Side-chain replacements in a nanobody against an ArsR/SmtB regulator

The target was a bacterial metalloregulator, a transcription factor of the ArsR/SmtB family.

Target sequence: MDIDEGHGSRNADKGKASPIAGELEREDVVRRTAELFGVLSDPTRLKIINVLSRAELCVGDIAKTVGASDSAVSHQLRVLRNMKVVEHRREGKMALYSLRDKHIKRILEQGLGHVQE

Starting nanobody, numbered sequentially along the chain: DVQLQESGGGSVQAGGSLTLSCTASGLTNGPYIYGWYRQAPGKERELIATIIVESTINYKDSVQGRFIITRDNTGDNTKSTVTLQMNRLKPEDTAVYYCNTRRVSTFESTWGQGTRVTVSS

A model of the two together, with the target as the first chain:
């Protein structure tokens, strides 16, 4: 591992990372991808993602729809937001949740397609 | 098994209105997410209106204010009719319109056969 302290990478070889730095970046992508699938491995979180793939909803409406308590859904939304799976916006006093981007929706649909074949 | 039958499509001049109807049967314990999708020639199918739990409704921006989704509230839990009132139609609304149900608990989706809407200028 190249541990040249903090100053070499800014000044080294304009625009090109070392082979070690490039390998670490690829390993980090693998790790973050694994973490995403870990977050998606829970049936309750999948139900929340399923609903949010079709609508923007507040915690209470998500809870009614998936059949869970407001507090359980709120905790799951915190997990999903920390992993950048969902986002929210304020509308008056309500937070309205939605999927962050089309990638999560596509992952869900591909997974559902696979297990239903 | 859930079965869907769409109706109400046809040809209309720009500025006109059409009402699409989707009759769902064979429904079981819910809840279900009901939606209208459309697919224009050469384009991907897109979700344009959703109704979930009694009255939670979402619209795609391009139809907001012109289209109205409603669902009847009958005493027969095995059936439901979902309606899409389409007003001030534009040529770009020309597409095959599909009704969809998705069961929340199992993620099972059922599609109708589609109903064609043509809006001429």
């Amino acid at each position: 591992m190249d541990i040249d302290e903090g100053h070499g990478s800014r000044n080294a070889d304009k625009g090109k990372a070392s082979p070690i730095a490039g390998e670490l970046e690829r390993e980090d992508v693998v790790r973050r991808t694994a973490e995403l699938f870990g977050v998606l491995s829970d049936p309750t979180r999948l139900k929340i993602i399923n609903v949010l793939s079709r609508a923007e909803l507040c915690v209470g409406d998500i809870a009614k729809t998936v059949g869970a308590s407001d507090s359980a859904v709120s905790h799951q939304l915190r997990v999903l937001r920390n992993m950048k799976v969902v986002e929210h916006r304020r509308e008056g006093k309500m937070a309205l949740y939605s999927l962050r981007d089309k990638h999560i929706k596509r992952i869900l649909e591909q997974g559902l397609g696979h297990v239903q074949e | 098994d859930v079965q869907l039958q769409e109706s109400g499509g046809g040809s209309v001049q720009a500025g006109g209105s059409l009402t699409l109807s989707c009759t769902a049967s064979g429904l079981t314990n819910g809840p279900y997410i009901y939606g209208w999708y459309r697919q224009a020639p050469g384009k991907e199918r897109e979700l344009i209106a959703t109704i979930i739990v009694e009255s939670t409704i979402n619209y795609k921006d391009s139809v907001q204010g012109r289209f109205i989704i409603t669902r009847d509230n009958t005493g027969d839990n095995t059936k439901s009719t979902v309606t899409l009132q389409m007003n001030r139609l534009k040529p770009e609304d020309t597409a095959v319109y599909y009704c969809n149900t998705r069961r929340v608990s199992t993620f099972e989706s059922t599609w109708g056969q589609g109903t064609r809407v043509t809006v001429s200028s």

All structures were predicted, and every binding outcome was computed from them rather than measured.

The first mutant, R102L, improved predicted binding over the starting design. In the binder's CDR3, R102 had hydrogen-bonded to target N50 and formed a salt bridge with target E109, but it also lay against the positively charged target R54. Leucine gave up the polar bonds and kept the contact with R54. Relief of charge repulsion probably outweighed these losses and that of a hydrogen bond from binder Y37 to R54. This mutant became the parent sequence.

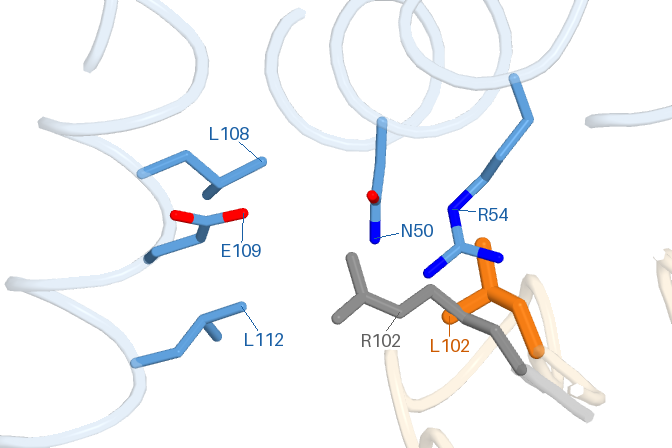
R102L near target N50, R54 and E109, with the old side chain gray, the new one orange and target residues blue. These views use one predicted model apiece and draw its polar contacts as dashes; only those that persist from model to model count as bonds in the text.

Predicted affinity for N58D+F107Y was severely compromised. In the parent sequence, N58 in CDR2 touched target A55 and hydrogen-bonded to the backbone of target E56, while F107 in CDR3 rested on target L46, K47 and L112. The mutant could not be placed reliably on the target, so its contacts were unknown and neither replacement could be singled out.

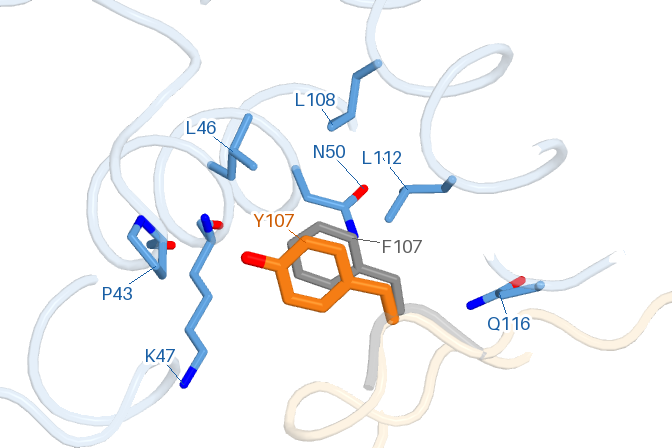
F107Y with target L46, K47, N50 and L112.

Introducing T56S+S109Y sharply lowered predicted affinity. Both original residues, in CDR2 and CDR3 respectively, had only grazed the target. S56 now hydrogen-bonded to target D61 and Y109 to target N50, while binder T50 lost its packing against target R54. The contacts did not explain so large a drop, and the added hydrogen bonds evidently did not ensure a better design.

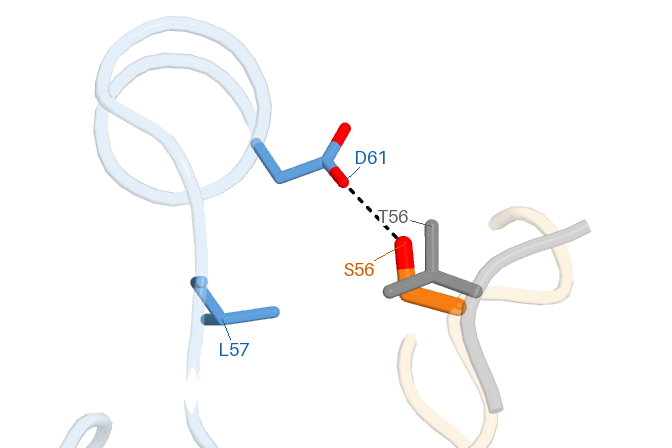
T56S with target L57 and D61.

The F107W mutant was predicted to bind far more weakly than the parent sequence. Tryptophan kept phenylalanine's contacts with target L46, K47 and L112 and also reached N50 and L108. Since this was the only replacement, the larger ring may have fitted poorly against these helical residues despite touching more of them.

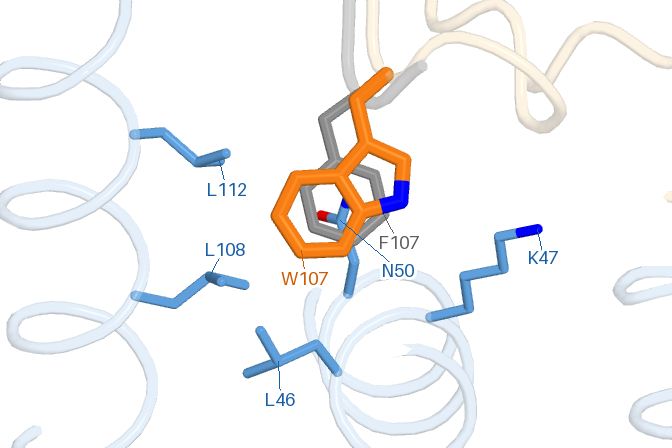
F107W with target L46, K47, N50, L108 and L112.

With S105G+S109G, predicted binding deteriorated greatly. These CDR3 serines had only brushed target K47 and R54, and the glycines made similarly faint contact. The backbone of binder T106 gained a hydrogen bond to target N50, while binder I52 lost contact with target T65. Glycine increases backbone freedom, so a looser CDR3 was a possible cause, although the contacts did not establish one.

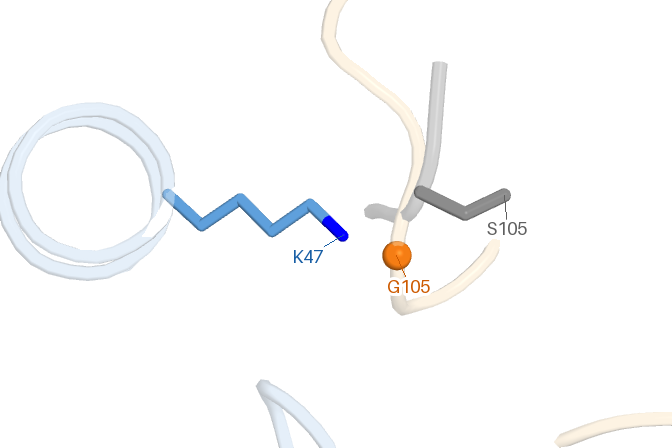
S105G with target K47.

Predicted affinity for L102E was compromised. Where leucine had simply leaned on target R54, glutamate formed a salt bridge with it and a hydrogen bond to target N50. Binder Y37 regained its bond to R54, but binder T50 no longer packed there. Opposite charge was therefore not enough, perhaps because stripping water from a carboxylate cost more than the new bonds repaid.

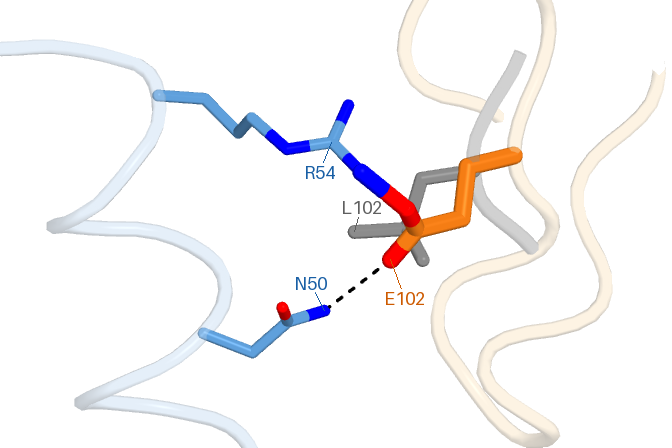
L102E with target N50 and R54.

Introducing F107Y alone greatly lowered predicted affinity. Tyrosine retained the contacts with target L46, K47 and L112, added N50, and hydrogen-bonded to the backbone of target P43 and K47, while its own backbone bonded to target Q116. As with tryptophan, a larger, more polar side chain seemed ill suited to this leucine-lined patch. This replacement could by itself have accounted for the drop with N58D+F107Y.

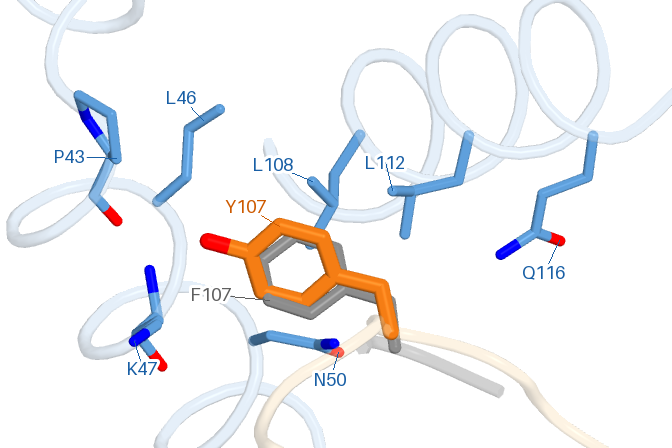
F107Y with target P43, L46, K47, N50, L112 and Q116.

The I33W+L102M mutant was expected to bind more weakly than the parent sequence. I33 in CDR1 had contacted target V51 and R54, whereas tryptophan kept only R54. Methionine stayed on R54 and extended to target N50. In CDR2, T50 lost both its packing and its backbone-directed hydrogen bond at R54, and I52 left target L57. The bulky indole may have displaced these neighbors, but its effect was not separated from methionine's.

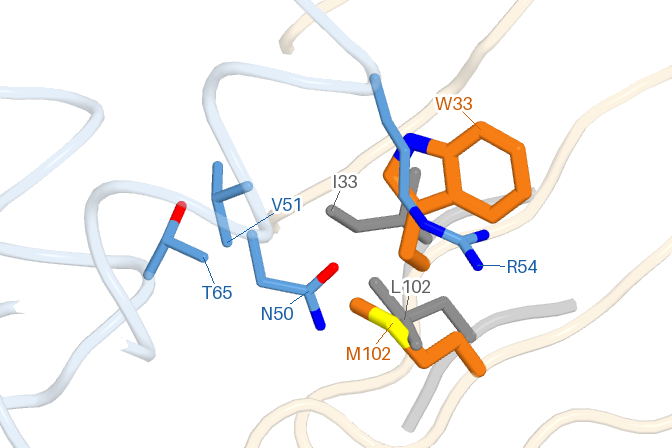
I33W+L102M with target N50, V51, R54 and T65.

With L102R+F107L, predicted binding deteriorated severely. The mutant restored a positive charge at the position facing target R54 and put a smaller side chain at the one facing target L46, K47 and L112. No trustworthy complex emerged. Arginine was already known to rank below leucine at 102, so the result said little about leucine at 107.

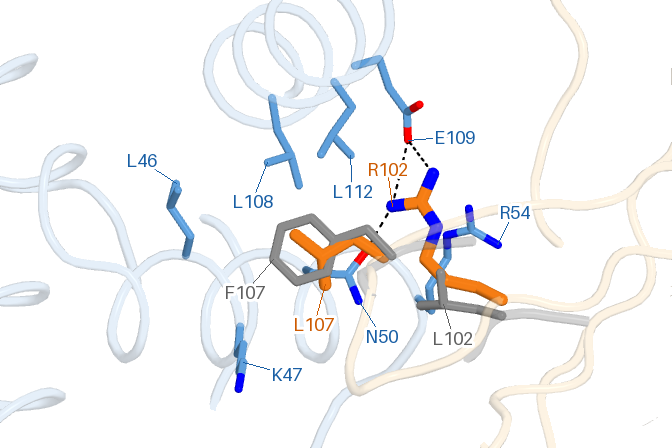
L102R+F107L with target L46, K47, N50, R54 and L112.

Predicted affinity for G30S+L102R was heavily compromised. Position 30 in CDR1 made no persistent contact as either glycine or serine. R102 recovered its hydrogen bond to target N50 but again sat close to target R54, this time without the salt bridge to target E109. Charge repulsion was a plausible cause, though serine might also have altered the CDR1 backbone.

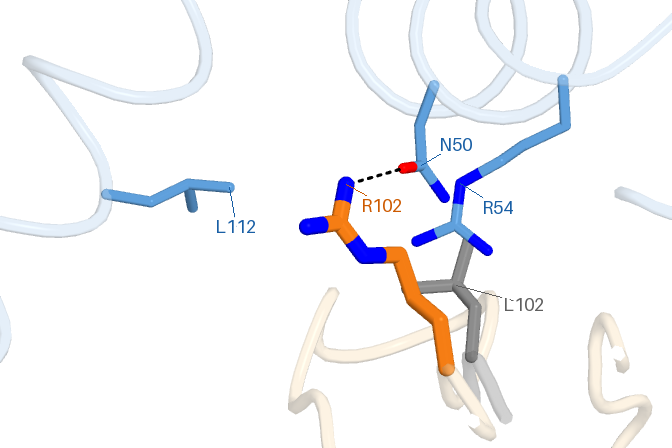
L102R with target N50, R54 and L112.

Introducing L102Q+F107V lowered predicted affinity. Glutamine kept leucine's contact with target R54 and added hydrogen bonds to it and to target N50. The short valine touched target N50 and L112 but no longer reached L46 or K47, and binder T50 lost its hold on R54. Either a polar residue at 102 or an underfilled site at 107 could have been responsible.

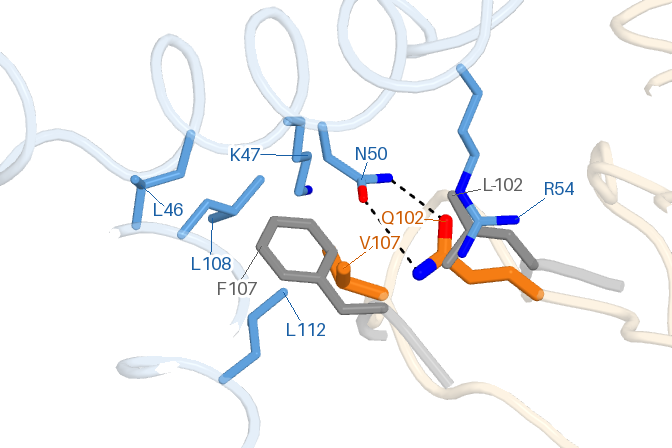
L102Q+F107V with target L46, K47, N50, R54 and L112.

The V104H+F107D mutant was predicted to bind far more weakly than the parent sequence. V104 in CDR3 had nestled among target V51, T65 and V66, and F107 had covered target L46, K47 and L112. The mutant's position on the target was too uncertain to assign contacts. Putting polar or charged groups into both largely nonpolar sites probably removed much of the hydrophobic interface.

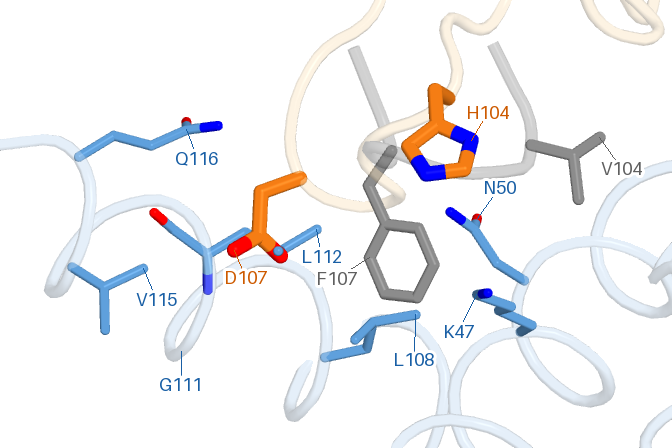
V104H+F107D, laid onto the pose of the parent sequence, with target K47, N50, L108, L112 and Q116.

With P31Q+I33F in CDR1, predicted binding deteriorated. Proline had rested on target T65, whereas glutamine only skimmed K64 and T65. Phenylalanine kept isoleucine's contacts with target V51 and R54 and added A55, but binder T50 lost its packing on R54, as it had in the mutant carrying W33. Crowding by the ring or the loss of proline may have contributed.

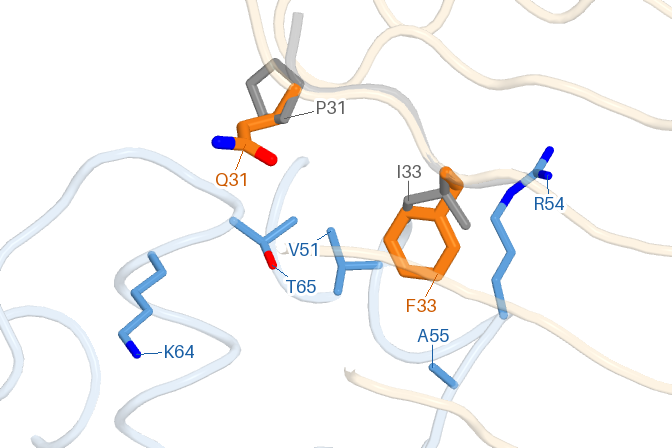
P31Q+I33F with target V51, R54, A55, K64 and T65.

Predicted affinity for L102Y+E108V was compromised. Tyrosine kept the contact with target R54 and both touched and hydrogen-bonded to target N50. Binder position 108 had no lasting contact before or after. Binder T50 lost its packing on R54 and binder I52 its contact with target T65, suggesting that the ring shifted the interface, though an indirect effect of valine remained possible.

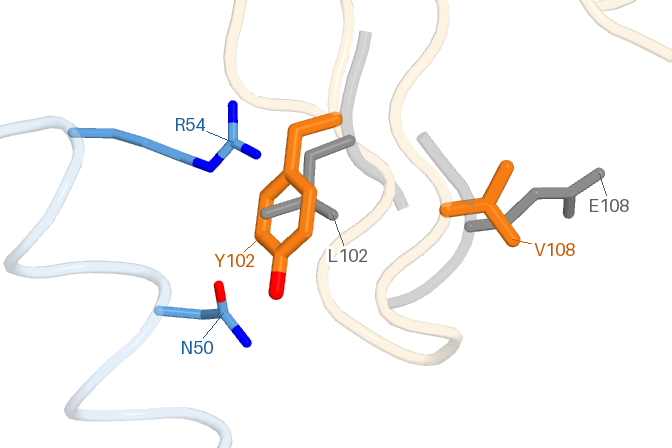
L102Y+E108V with target N50 and R54.

Introducing N58S+F107L kept predicted affinity about level. Serine still touched target A55 but lacked asparagine's hydrogen bond to the backbone of target E56. Leucine preserved phenylalanine's contacts with target L46, K47 and L112 and added N50, so an aromatic ring appeared dispensable there. The replacements may each have been neutral or may have offset one another, and the parent sequence stayed unchanged.

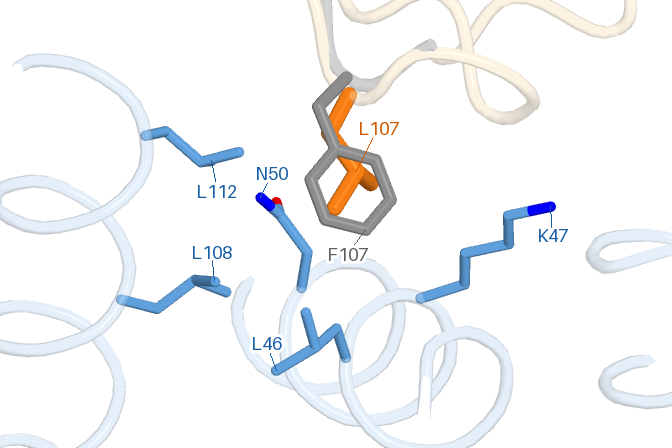
F107L with target L46, K47, N50, L108 and L112.

The I52V+F107L mutant was predicted to bind more strongly than the parent sequence. In CDR2, valine kept isoleucine's contacts with target L57 and T65 but gave up A55, and binder T56 settled against L57. L107 again covered target L46, K47, N50 and L112, this time with binder N58 intact. Slightly smaller hydrophobic side chains may have seated better, although neither was tested alone. Both replacements entered the parent sequence.

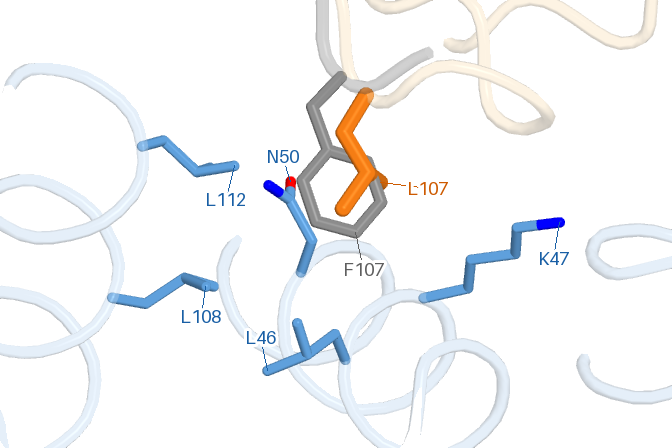
F107L with target L46, K47, N50, L108 and L112.

With V53L+T56I in CDR2, predicted binding improved over that new parent sequence. V53 had touched only target T65, while the longer leucine also reached D61 and K64. Isoleucine traded threonine's hydrogen bond to target D61 for close contact with it and stayed against target L57. Broader nonpolar coverage of this helix and the adjoining loop probably outweighed the lost bond. The pair was carried forward together.

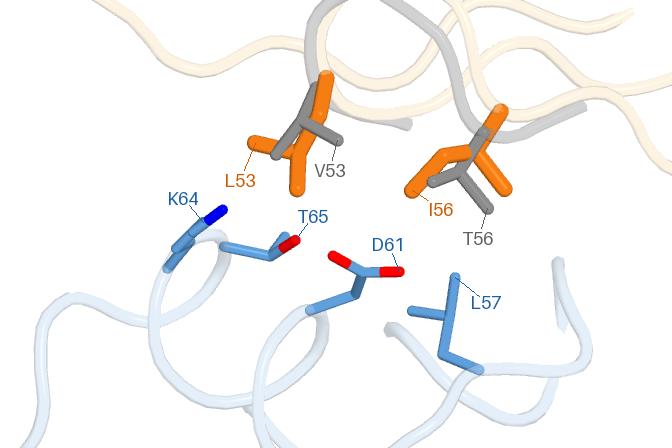
V53L+T56I with target L57, D61, K64 and T65.

Predicted affinity for L102Y+S105A was compromised. In the updated parent sequence, L102 lay against both target N50 and R54, and tyrosine did the same. Alanine, like serine, made only glancing contact with target K47. These unchanged contacts offered no explanation, though the result echoed the earlier mutant carrying Y102.

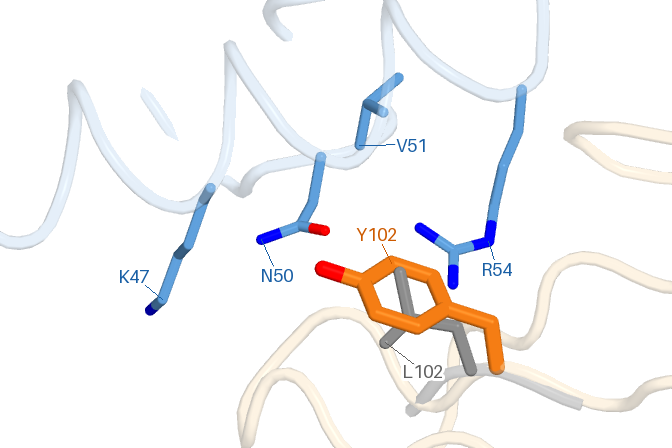
L102Y with target K47, N50, V51 and R54.

Introducing P31S+L102Y lowered predicted affinity. Serine exchanged proline's packing on target T65 for a hydrogen bond to its backbone. Tyrosine kept leucine's contacts and added a hydrogen bond to target N50, and binder S109 gained one to target R54. Tyrosine at 102 had now lost ground alongside three different replacements, which cast suspicion on it without isolating its effect.

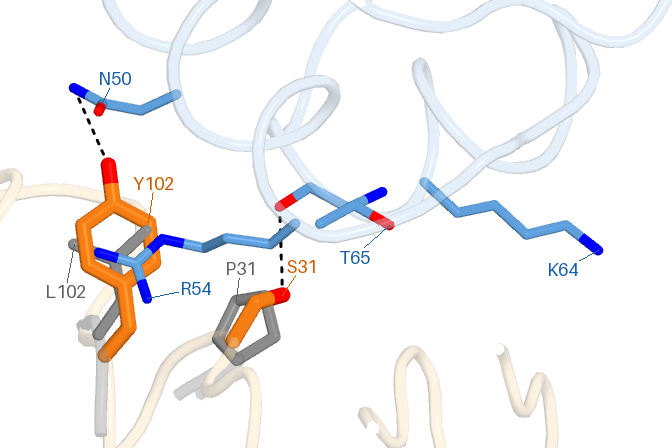
P31S+L102Y with target N50, R54, K64 and T65.

The best design combined I52V+V53L+T56I+R102L+F107L. It was predicted to bind far better than the starting nanobody, and its modelled interface was confident.

Final sequence: DVQLQESGGGSVQAGGSLTLSCTASGLTNGPYIYGWYRQAPGKERELIATIVLESIINYKDSVQGRFIITRDNTGDNTKSTVTLQMNRLKPEDTAVYYCNTLRVSTLESTWGQGTRVTVSS

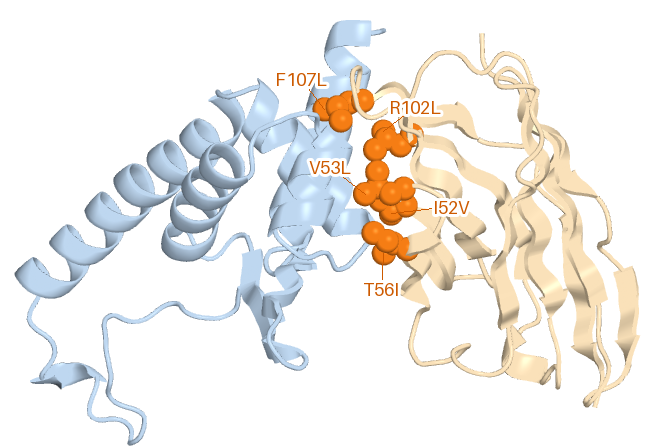
The whole final complex, with the target pale blue, the binder pale orange and side chains that differ from the start shown as orange spheres.

Overall, the predictions favored medium-sized nonpolar side chains on this mostly helical surface. Target R54 was central. Binder I33, L47, T50 and L102 surrounded it, with hydrogen bonds from binder N100 and, to its backbone, from T50. At 102, leucine outranked both arginine and glutamate, and no mutant with methionine, glutamine or tyrosine matched its parent sequence.

Elsewhere in CDR3, the favored design kept V104 against target V51, T65 and V66, and used leucine at 107 against target L46, K47, N50 and L112. Phenylalanine also served at 107, whereas tyrosine and tryptophan were strongly disfavored. In CDR2, the predictions favored aliphatic V52, L53 and I56 across target L57, D61, K64 and T65. Binder P31 stayed on T65, N58 kept its bond to the backbone of target E56, and framework E44 formed a salt bridge with target R106.

The predictions argued most clearly against charge at binder 102 and anything larger than phenylalanine at 107. More tentatively, since the evidence came from paired replacements, they disfavored aromatic rings at 33 and 102, loss of P31, polar residues at 104 and 107, and glycines at 105 and 109. Extra hydrogen bonds repeatedly accompanied weaker predicted binding, and a close nonpolar fit was the better guide.